# A minibinder against a bacterial prohead serine protease domain

An arginine stood out at this site: although it carried a charge, the starting binder surrounded it with hydrophobic side chains. It belonged to the target, a bacterial prohead serine protease domain-containing protein, and the binder was a 63-residue miniprotein. All structures and binding effects described here came from computational prediction, and none was measured at the bench.

Target sequence: MRDRGRVRKESIGPRAFAFAVGAPEREINLLVGHSFNQPLASRQGGTLTLVDTDDALSFTAQLPPIDEQPSYMRDAVLNVQGGRMRGLSPGFTVPPRDVVPDAEVEIPEPGNPGVAIRLIQAAVLYELSLVTRPAYEDAEVEARALAAGLTLPGRRRLWL

Starting binder: MSSYSSDFYNYPEFVVEEIRKSPDGKLVFKMVGEAGIIELEIDDDENTPPDAPITIKGKLYYN

The two are predicted to dock like this:
């Protein structure tokens, strides 16, 4: 993320995903690389379970035996088991201020006023994805975060 | 005023803090980054019968 003269952090606050996670009729998927053409698990299909607590959002996904998996799923499983794919990335939208006030806010980092935090307090979760690290397209953002002693979340092209 | 924010994020690369095998033979990855801590766990291929389902567990810690 680029903001002139400032380093920006992003943070997901406790239970930010509570709306969709707490509405069991809503579909939530586990995907490969944010692709809805590559599902690994489905909440409505009974193969994905989510548990939301103050500390973390957790999931458990049940995939078929390896010999019963479609090719893309087997590739993903092997890449996770081999350590080549080890990222987890949520796919979500943040409601407008007119609908949910303070769904996101910008706050200064305590003790570090040169750093702004985008705090996401409420968001609609659609999917969780197994990912590799993104290509190095945001090197300048990462360099600024490292120079300020910070590690940024992905400020990125999380697209379907 | 109307200010929208609609994002899907790929988190930046996390530094892998730990790769371990659990006592019951699962592979566990713990990654640390600015967005917090991510844990990922998968059934190990060497300890999973070929006709058994594969379980993946994940945890995205809030900041």
């Amino acid at each position: 993320m680029r903001d002139r003269g400032r380093v920006r952090k992003e943070s997901i606050g406790p239970r930010a995903f509570a709306f969709a996670v707490g509405a069991p009729e809503r579909e939530i998927n586990l995907l490969v690389g944010h692709s809805f053409n590559q599902p690994l698990a489905s909440r409505q299909g009974g193969t994905l379970t989510l548990v939301d607590t103050d500390d973390a959002l957790s999931f458990t996904a049940q995939l078929p035996p390896i010999d019963e998996q479609p090719s893309y799923m087997r590739d993903a499983v092997l890449n996770v088991q081999g350590g080549r794919m080890r990222g987890l990335s949520p796919g979500f939208t943040v409601p407008p201020r007119d609908v949910v006030p303070d769904a996101e806010v910008e706050i200064p980092e305590p003790g570090n006023p040169g750093v702004a935090i985008r705090l996401i307090q409420a968001a609609v979760l659609y999917e969780l994805s197994l990912v590799t690290r993104p290509a190095y397209e945001d090197a300048e953002v990462e360099a600024r975060a490292l120079a300020a002693g910070l590690t940024l979340p992905g400020r990125r092209r999380l697209w379907l | 005023m109307s200010s929208y924010s609609s994002d899907f994020y790929n988190y930046p690369e996390f530094v892998v803090e730990e790769i371990r095998k659990s006592p019951d033979g699962k592979l566990v990855f713990k990654m640390v980054g600015e967005a917090g801590i991510i844990e990922l766990e998968i059934d190990d291929d060497e300890n999973t019968p070929p006709d058994a389902p594969i379980t993946i567990k994940g945890k995205l810690y809030y900041n």

The arginine was the target's Arg86, flanked by the binder's Val16, Met31 and Leu40. Elsewhere, the binder's fourth strand paired with the target backbone from Leu57 to Leu63, and the binder's Tyr62 nestled between target residues 12–15 and 52–57. Each mutant was compared with the parent sequence, meaning the best design up to that point.

## The second strand and its adjoining loop

The mutation p.Met31Glu, in the binder's second strand, lowered predicted affinity. Methionine had rested against the target's Arg86. The binder now adopted a different pose, with the glutamate forming a salt bridge to the target's Arg118, meeting Phe92 and Val94, and lying near the like-charged Glu10. Losing a flexible hydrophobic side chain may have undermined the original arrangement, and the new ion pair did not compensate.

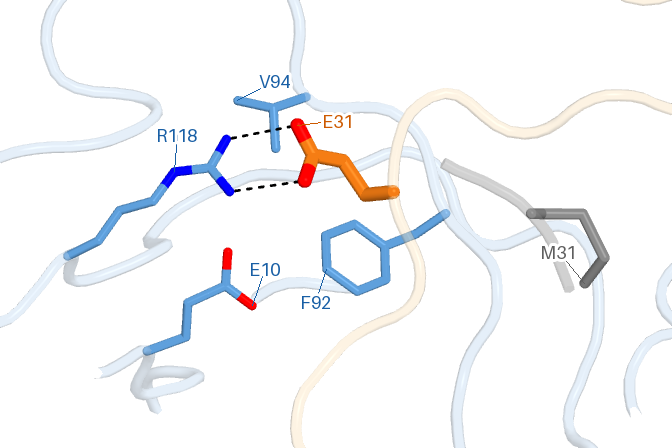
The p.Met31Glu site, with the old binder laid onto the new pose, the old side chain in gray, the new one in orange and target Glu10, Phe92, Val94 and Arg118 in blue. These views use one predicted model apiece and draw its polar contacts as dashes; a bond that most other predictions lack is treated as absent in the text.

With p.Gly33Pro, in the same strand, the modelled interface deteriorated sharply. Neither residue made a steady target contact, yet the pose shifted and the binder's Phe8 left the target's Thr93. Proline restricts the backbone and lacks an amide hydrogen, so it probably distorted the strand. The parent sequence was retained.

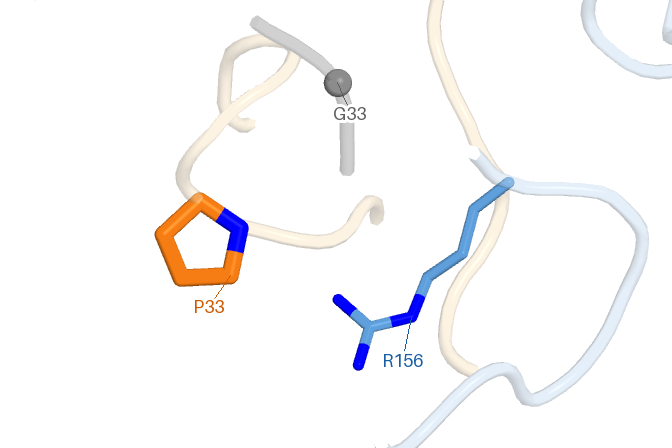
The p.Gly33Pro site and target Arg156, with the old binder laid onto the new pose.

## The C-terminal residue

At the binder's C-terminus, p.Asn63Tyr left predicted affinity essentially unchanged and was not kept. Asparagine had offered only a backbone hydrogen bond to the target's Ile12. Tyrosine preserved it and reached the target's Ser11, Ile107, Ile117 and Leu119, but the pose shifted, and the added hydrophobic contact brought no net gain.

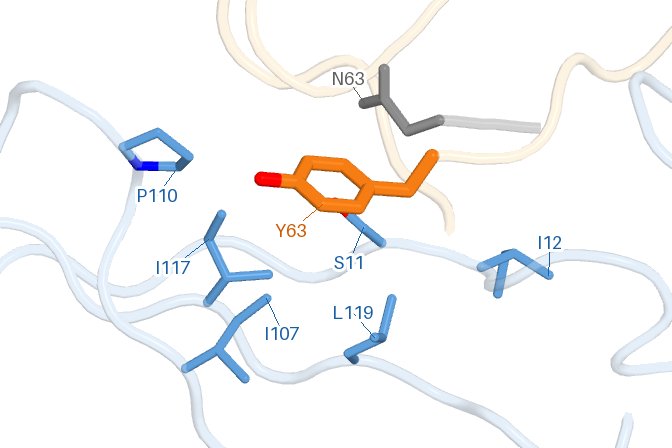
The p.Asn63Tyr site with target Ser11, Ile12, Ile107, Ile117 and Leu119.

At the same position, p.Asn63Gln raised predicted affinity and became the parent sequence. Glutamine made the same backbone bond to the target's Ile12, so its own contacts did not explain the gain. Farther away, the backbones of the binder's Tyr11 and Pro12 gained hydrogen bonds to the target's Ser89, and the binder's Glu13 bonded to the backbone of target Ala135. These may have outweighed the loss of contacts from binder Phe8 to target Thr93 and from binder Tyr61 to target Ala56.

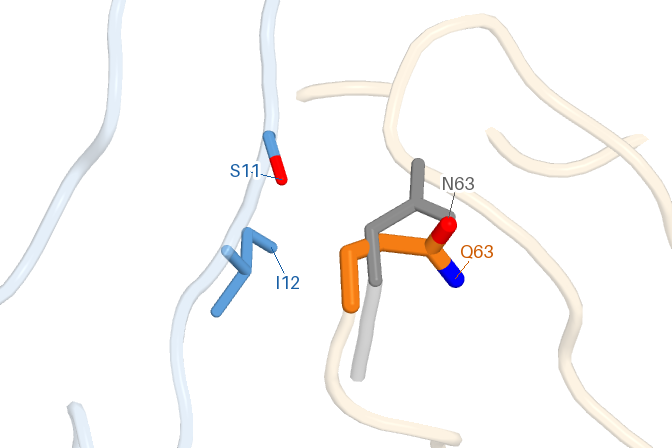
The p.Asn63Gln site with target Ser11 and Ile12.

## The flanking loops and the central sheet

The mutation p.Ala52Ser, in the loop before the binder's fourth strand, was expected to hurt binding. Both residues only grazed the target's Pro65 and Ile66, leaving no clear local explanation. The pose moved, however, and the binder's Tyr11, Glu13 and Phe14 lost their hydrogen bonds to the target's Ser89, Ala135 and Leu88, respectively.

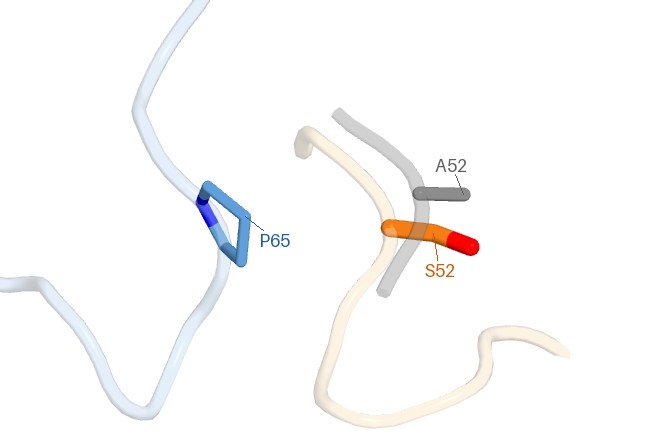
The p.Ala52Ser site beside target Pro65.

Back in the second strand, p.Met31Ile made the modelled interface deteriorate. In this parent sequence methionine lay across the target's Gly87 and Leu88, whereas isoleucine met Arg86 in a shifted pose. The binder's Asn10 and Tyr11 lost their backbone bonds to the target's Phe92 and Ser89. Since glutamate had also fared poorly, the position seemed to need both the hydrophobicity and the unbranched reach of methionine.

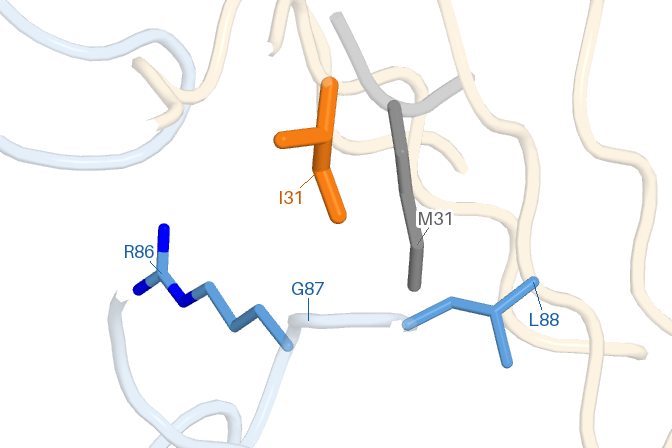
The p.Met31Ile site with target Arg86, Gly87 and Leu88.

Predicted affinity fell with p.Tyr62Ile, in the binder's C-terminal tail. Tyrosine had spanned a broad pocket and hydrogen-bonded to the target's Asp52. Isoleucine kept the backbone bond to target Asp55 and still touched Ile12, Gly13, Pro14 and Ala56, but it lost Arg15, Asp52 and Leu57, and the pose shifted. The pocket apparently suited a long aromatic side chain with a polar tip.

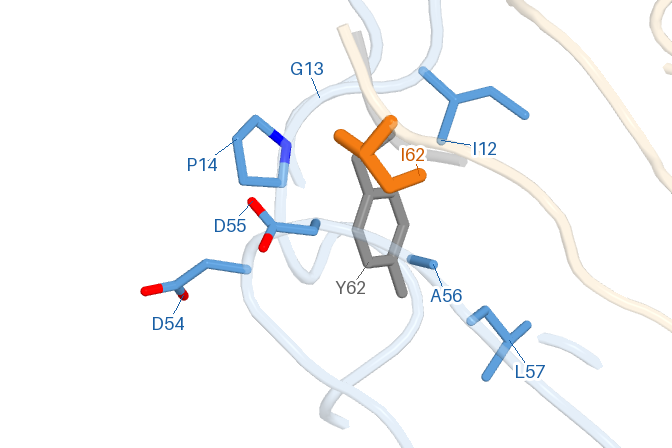
The p.Tyr62Ile site with target Ile12, Gly13, Pro14, Asp55, Ala56 and Leu57.

In the binder's N-terminal loop, p.Asn10Asp was predicted to hurt binding. Asparagine had leaned on the target's Phe92, paired with its backbone and hydrogen-bonded to Arg118. Aspartate might seem a natural partner for that arginine, but in the shifted pose it touched only the target's Met1. The neutral amide may have fitted this partly aromatic setting better than a charge did.

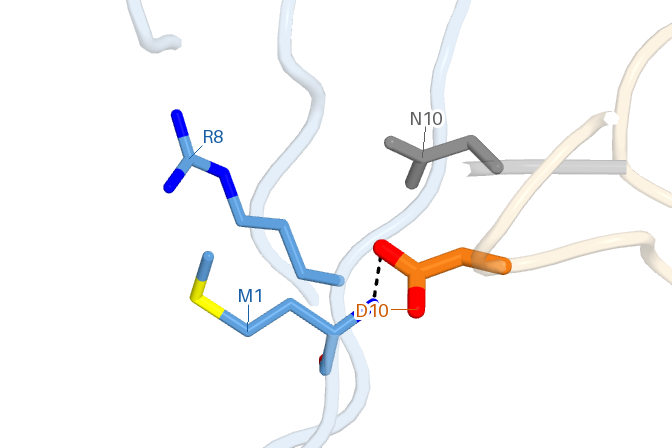
The p.Asn10Asp site with target Met1 and Arg8, the old binder laid onto the new pose.

The mutation p.Pro53Ala, just before the fourth strand, made no appreciable difference to predicted affinity. Proline had sat against the target's Gln62, while alanine merely brushed target residues 62–65. The binder's Thr55 gained contact with Gln62, perhaps making up the difference. The parent sequence stayed as it was.

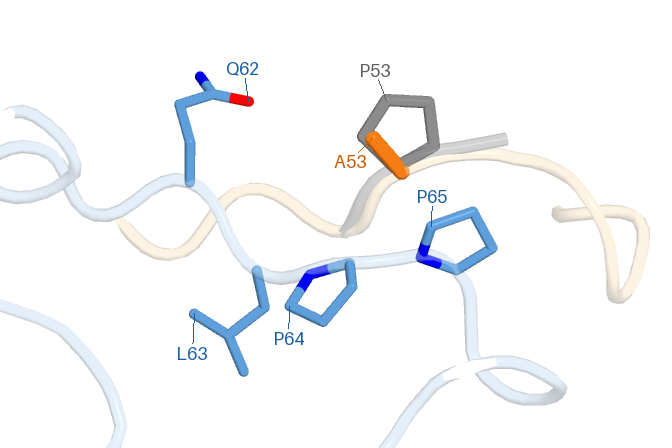
The p.Pro53Ala site with target Gln62, Leu63, Pro64 and Pro65.

At the C-terminus, p.Gln63Met gave lower predicted affinity. Methionine kept the backbone bond to the target's Ile12 and added contacts with Ser11, Ile117 and Leu119. As with tyrosine, the pose shifted, and here the binder's Asn10 came away from the target's Phe92. Reaching this hydrophobic patch may have come at the expense of the fit elsewhere.

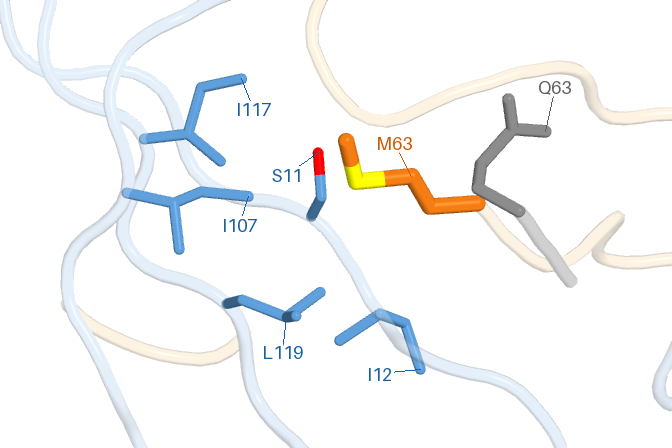
The p.Gln63Met site with target Ser11, Ile12, Ile107, Ile117 and Leu119.

## The N-terminal loop and the first strand

The modelled interface deteriorated with p.Tyr4His, near the binder's N-terminus. Neither ring held a steady contact with the target, so the cause was unclear. Still, the hydrogen bonds from the binder's Tyr11, Glu13 and Phe14 to the target's Ser89, Ala135 and Leu88 disappeared, as they had with p.Ala52Ser.

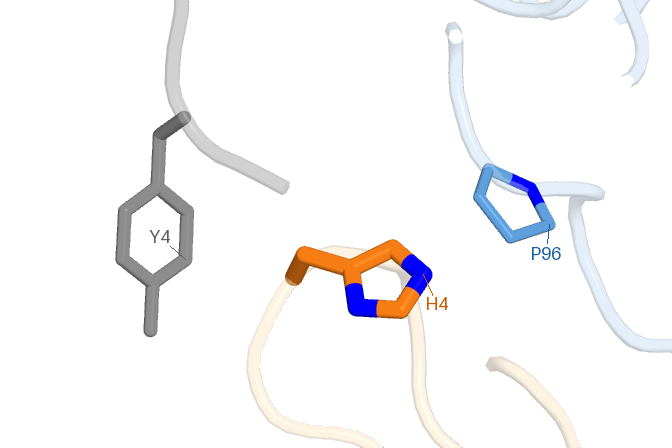
The p.Tyr4His site and target Pro96, with the old binder laid onto the new pose.

In the first strand, p.Val15Asn improved the modelled interface and was carried forward. Valine had rested on the target's Pro134, whereas asparagine only skimmed Arg86, Gly87 and Arg133. The binder's Tyr9 also left the target's Tyr126, and its Glu13 lost the bond to target Ala135. The contacts did not account for the gain, although a polar side chain may have been more comfortable near the arginines.

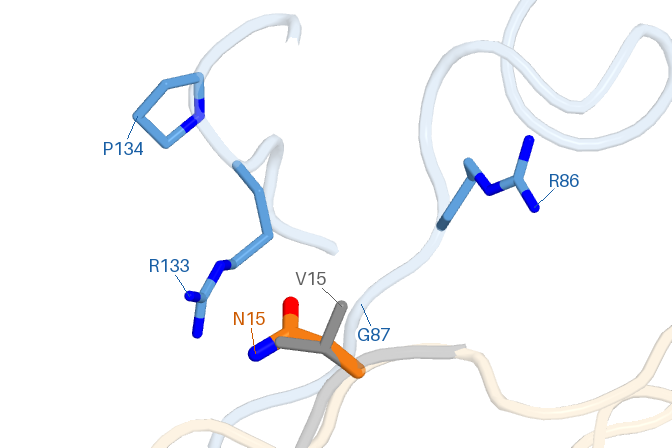
The p.Val15Asn site with target Arg86, Gly87, Arg133 and Pro134.

The loop mutation p.Asn10Ser lowered predicted affinity. Serine lost asparagine's hold on the target's Phe92 and Arg118 and only lightly touched the target's Glu10. The pose shifted, and the binder's Tyr11 and Pro12 lost their bonds to target Ser89. Taken with the aspartate mutant, this suggested that both the length and the amide chemistry of asparagine mattered.

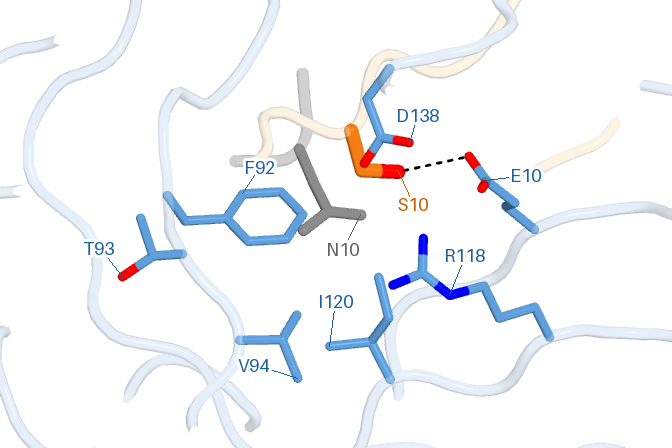
The p.Asn10Ser site with target Glu10, Phe92, Thr93, Val94 and Arg118.

The first-strand mutation p.Val16Ala was expected to help binding, and it joined the parent sequence. Like valine, alanine touched the target's Arg86 and paired with its backbone. In addition, the binder's Phe29 and Met31 now settled against that arginine. The smaller side chain probably made room for these neighbors to reach the arginine, whose long aliphatic stem can accept hydrophobic contact.

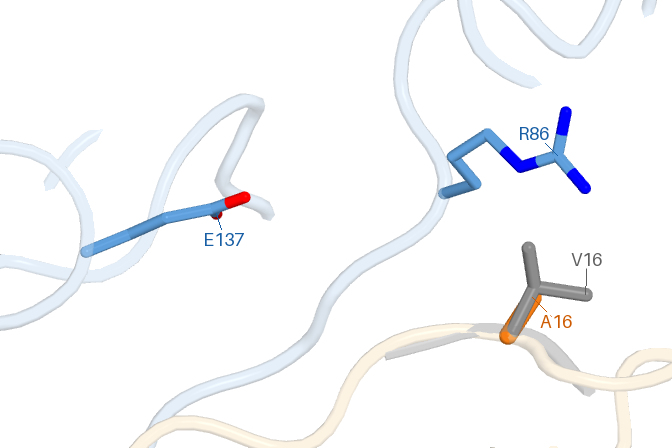
The p.Val16Ala site with target Arg86 and Glu137.

## Around the third and fourth strands

The charge reversal p.Glu34Lys, in the loop before the binder's third strand, left the modelled interface much as it was and was not adopted. Glutamate had been only loosely near the target's Arg8, Lys9 and Glu10, and lysine just brushed Glu10. With so little contact, the sign of the charge seemed unimportant.

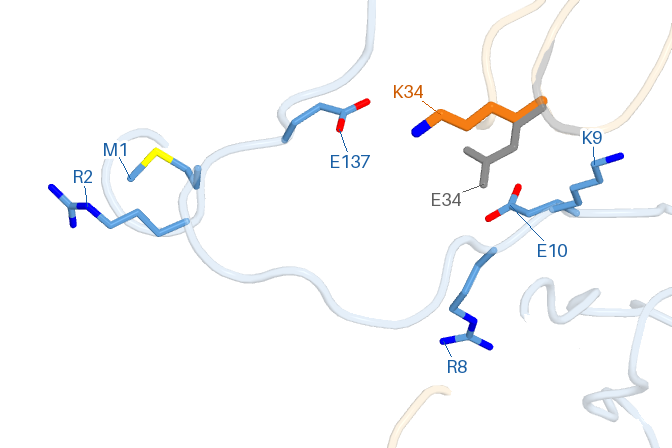
The p.Glu34Lys site with nearby target residues, including Arg8, Lys9 and Glu10.

Predicted affinity held steady with p.Ile38Met, in the third strand, so isoleucine remained. Both side chains lay against the target's Leu88, which apparently accepted either hydrophobic shape. The binder's Leu40 and Ile56 gained contact with the target's Leu130 and Leu30, respectively, while its Asn15 lost a contact it had by then formed with target Pro134.

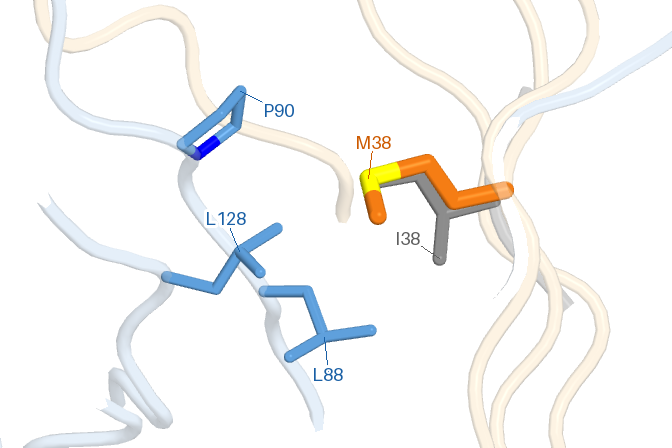
The p.Ile38Met site with target Leu88, Pro90 and Leu128.

Further along that strand, p.Asp43Asn had no clear effect on predicted affinity and was set aside. Both residues hydrogen-bonded to the target's Gln81 through their backbone, which probably explained why removing the side-chain charge mattered so little.

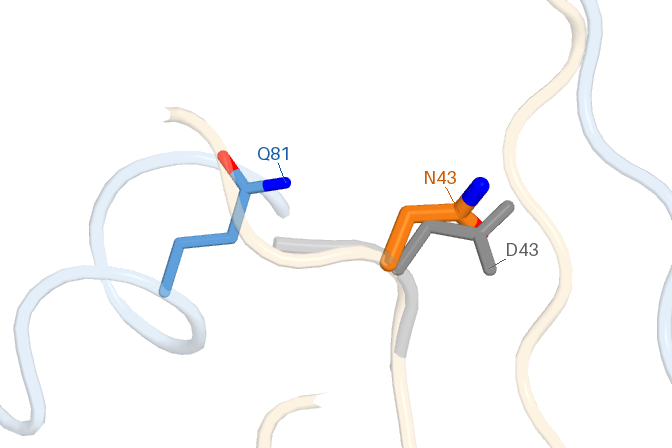
The p.Asp43Asn site beside target Gln81.

In the fourth strand, p.Lys59Val neither helped nor hurt predicted binding, and the parent sequence stood. Lysine had lain against the target's Ala56, while valine made only glancing contact with Ala56, Leu57 and Ser58. This stretch likely depended more on the backbone pairing of the neighboring binder residues, Gly58 and Leu60.

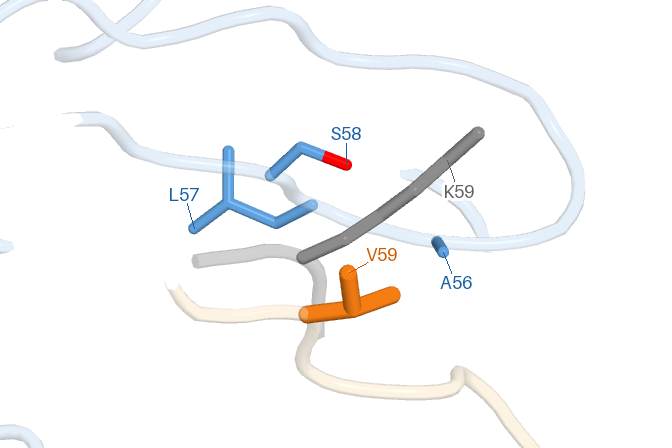
The p.Lys59Val site with target Ala56, Leu57 and Ser58.

## The whole interface

The best design carried p.Val15Asn, p.Val16Ala and p.Asn63Gln. Its interface was confidently modelled, and its predicted binding was far better than that of the starting binder.

Final binder: MSSYSSDFYNYPEFNAEEIRKSPDGKLVFKMVGEAGIIELEIDDDENTPPDAPITIKGKLYYQ

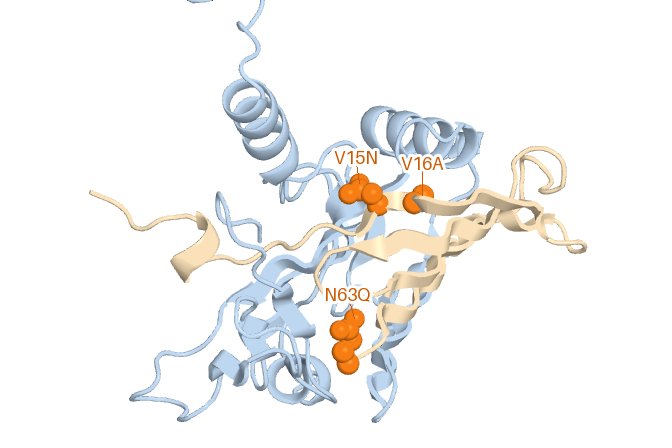
The final complex, with the target in pale blue, the binder in pale orange and the side chains that differ from the start as orange spheres.

The predictions favored a binder that paired its backbone with two stretches of the target. Binder residues 54–60 ran along target Leu57 to Leu63, and binder residues 10–16 followed target Arg86 to Phe92. Mutants with lower predicted affinity often lost bonds along the second stretch, even when the mutation lay far away in sequence.

Among binder side chains, the predictions favored tyrosine at 62, to fill the pocket and reach target Asp52, and asparagine at 10, to engage target Phe92 and Arg118. Around target Arg86 they preferred a small alanine at binder position 16 and a flexible methionine at 31, alongside Phe29. Either isoleucine or methionine served at binder position 38, against target Leu88. Polar amides were favored at binder positions 15 and 63, for less clear reasons, while 34, 43, 53 and 59 tolerated the substitutions tried.

The changes to avoid in the binder, by these predictions, were above all proline at 33, and also glutamate or isoleucine at 31, isoleucine at 62, aspartate or serine at 10, histidine at 4 and serine at 52. Extra hydrophobic bulk at binder position 63 added contacts without any predicted benefit.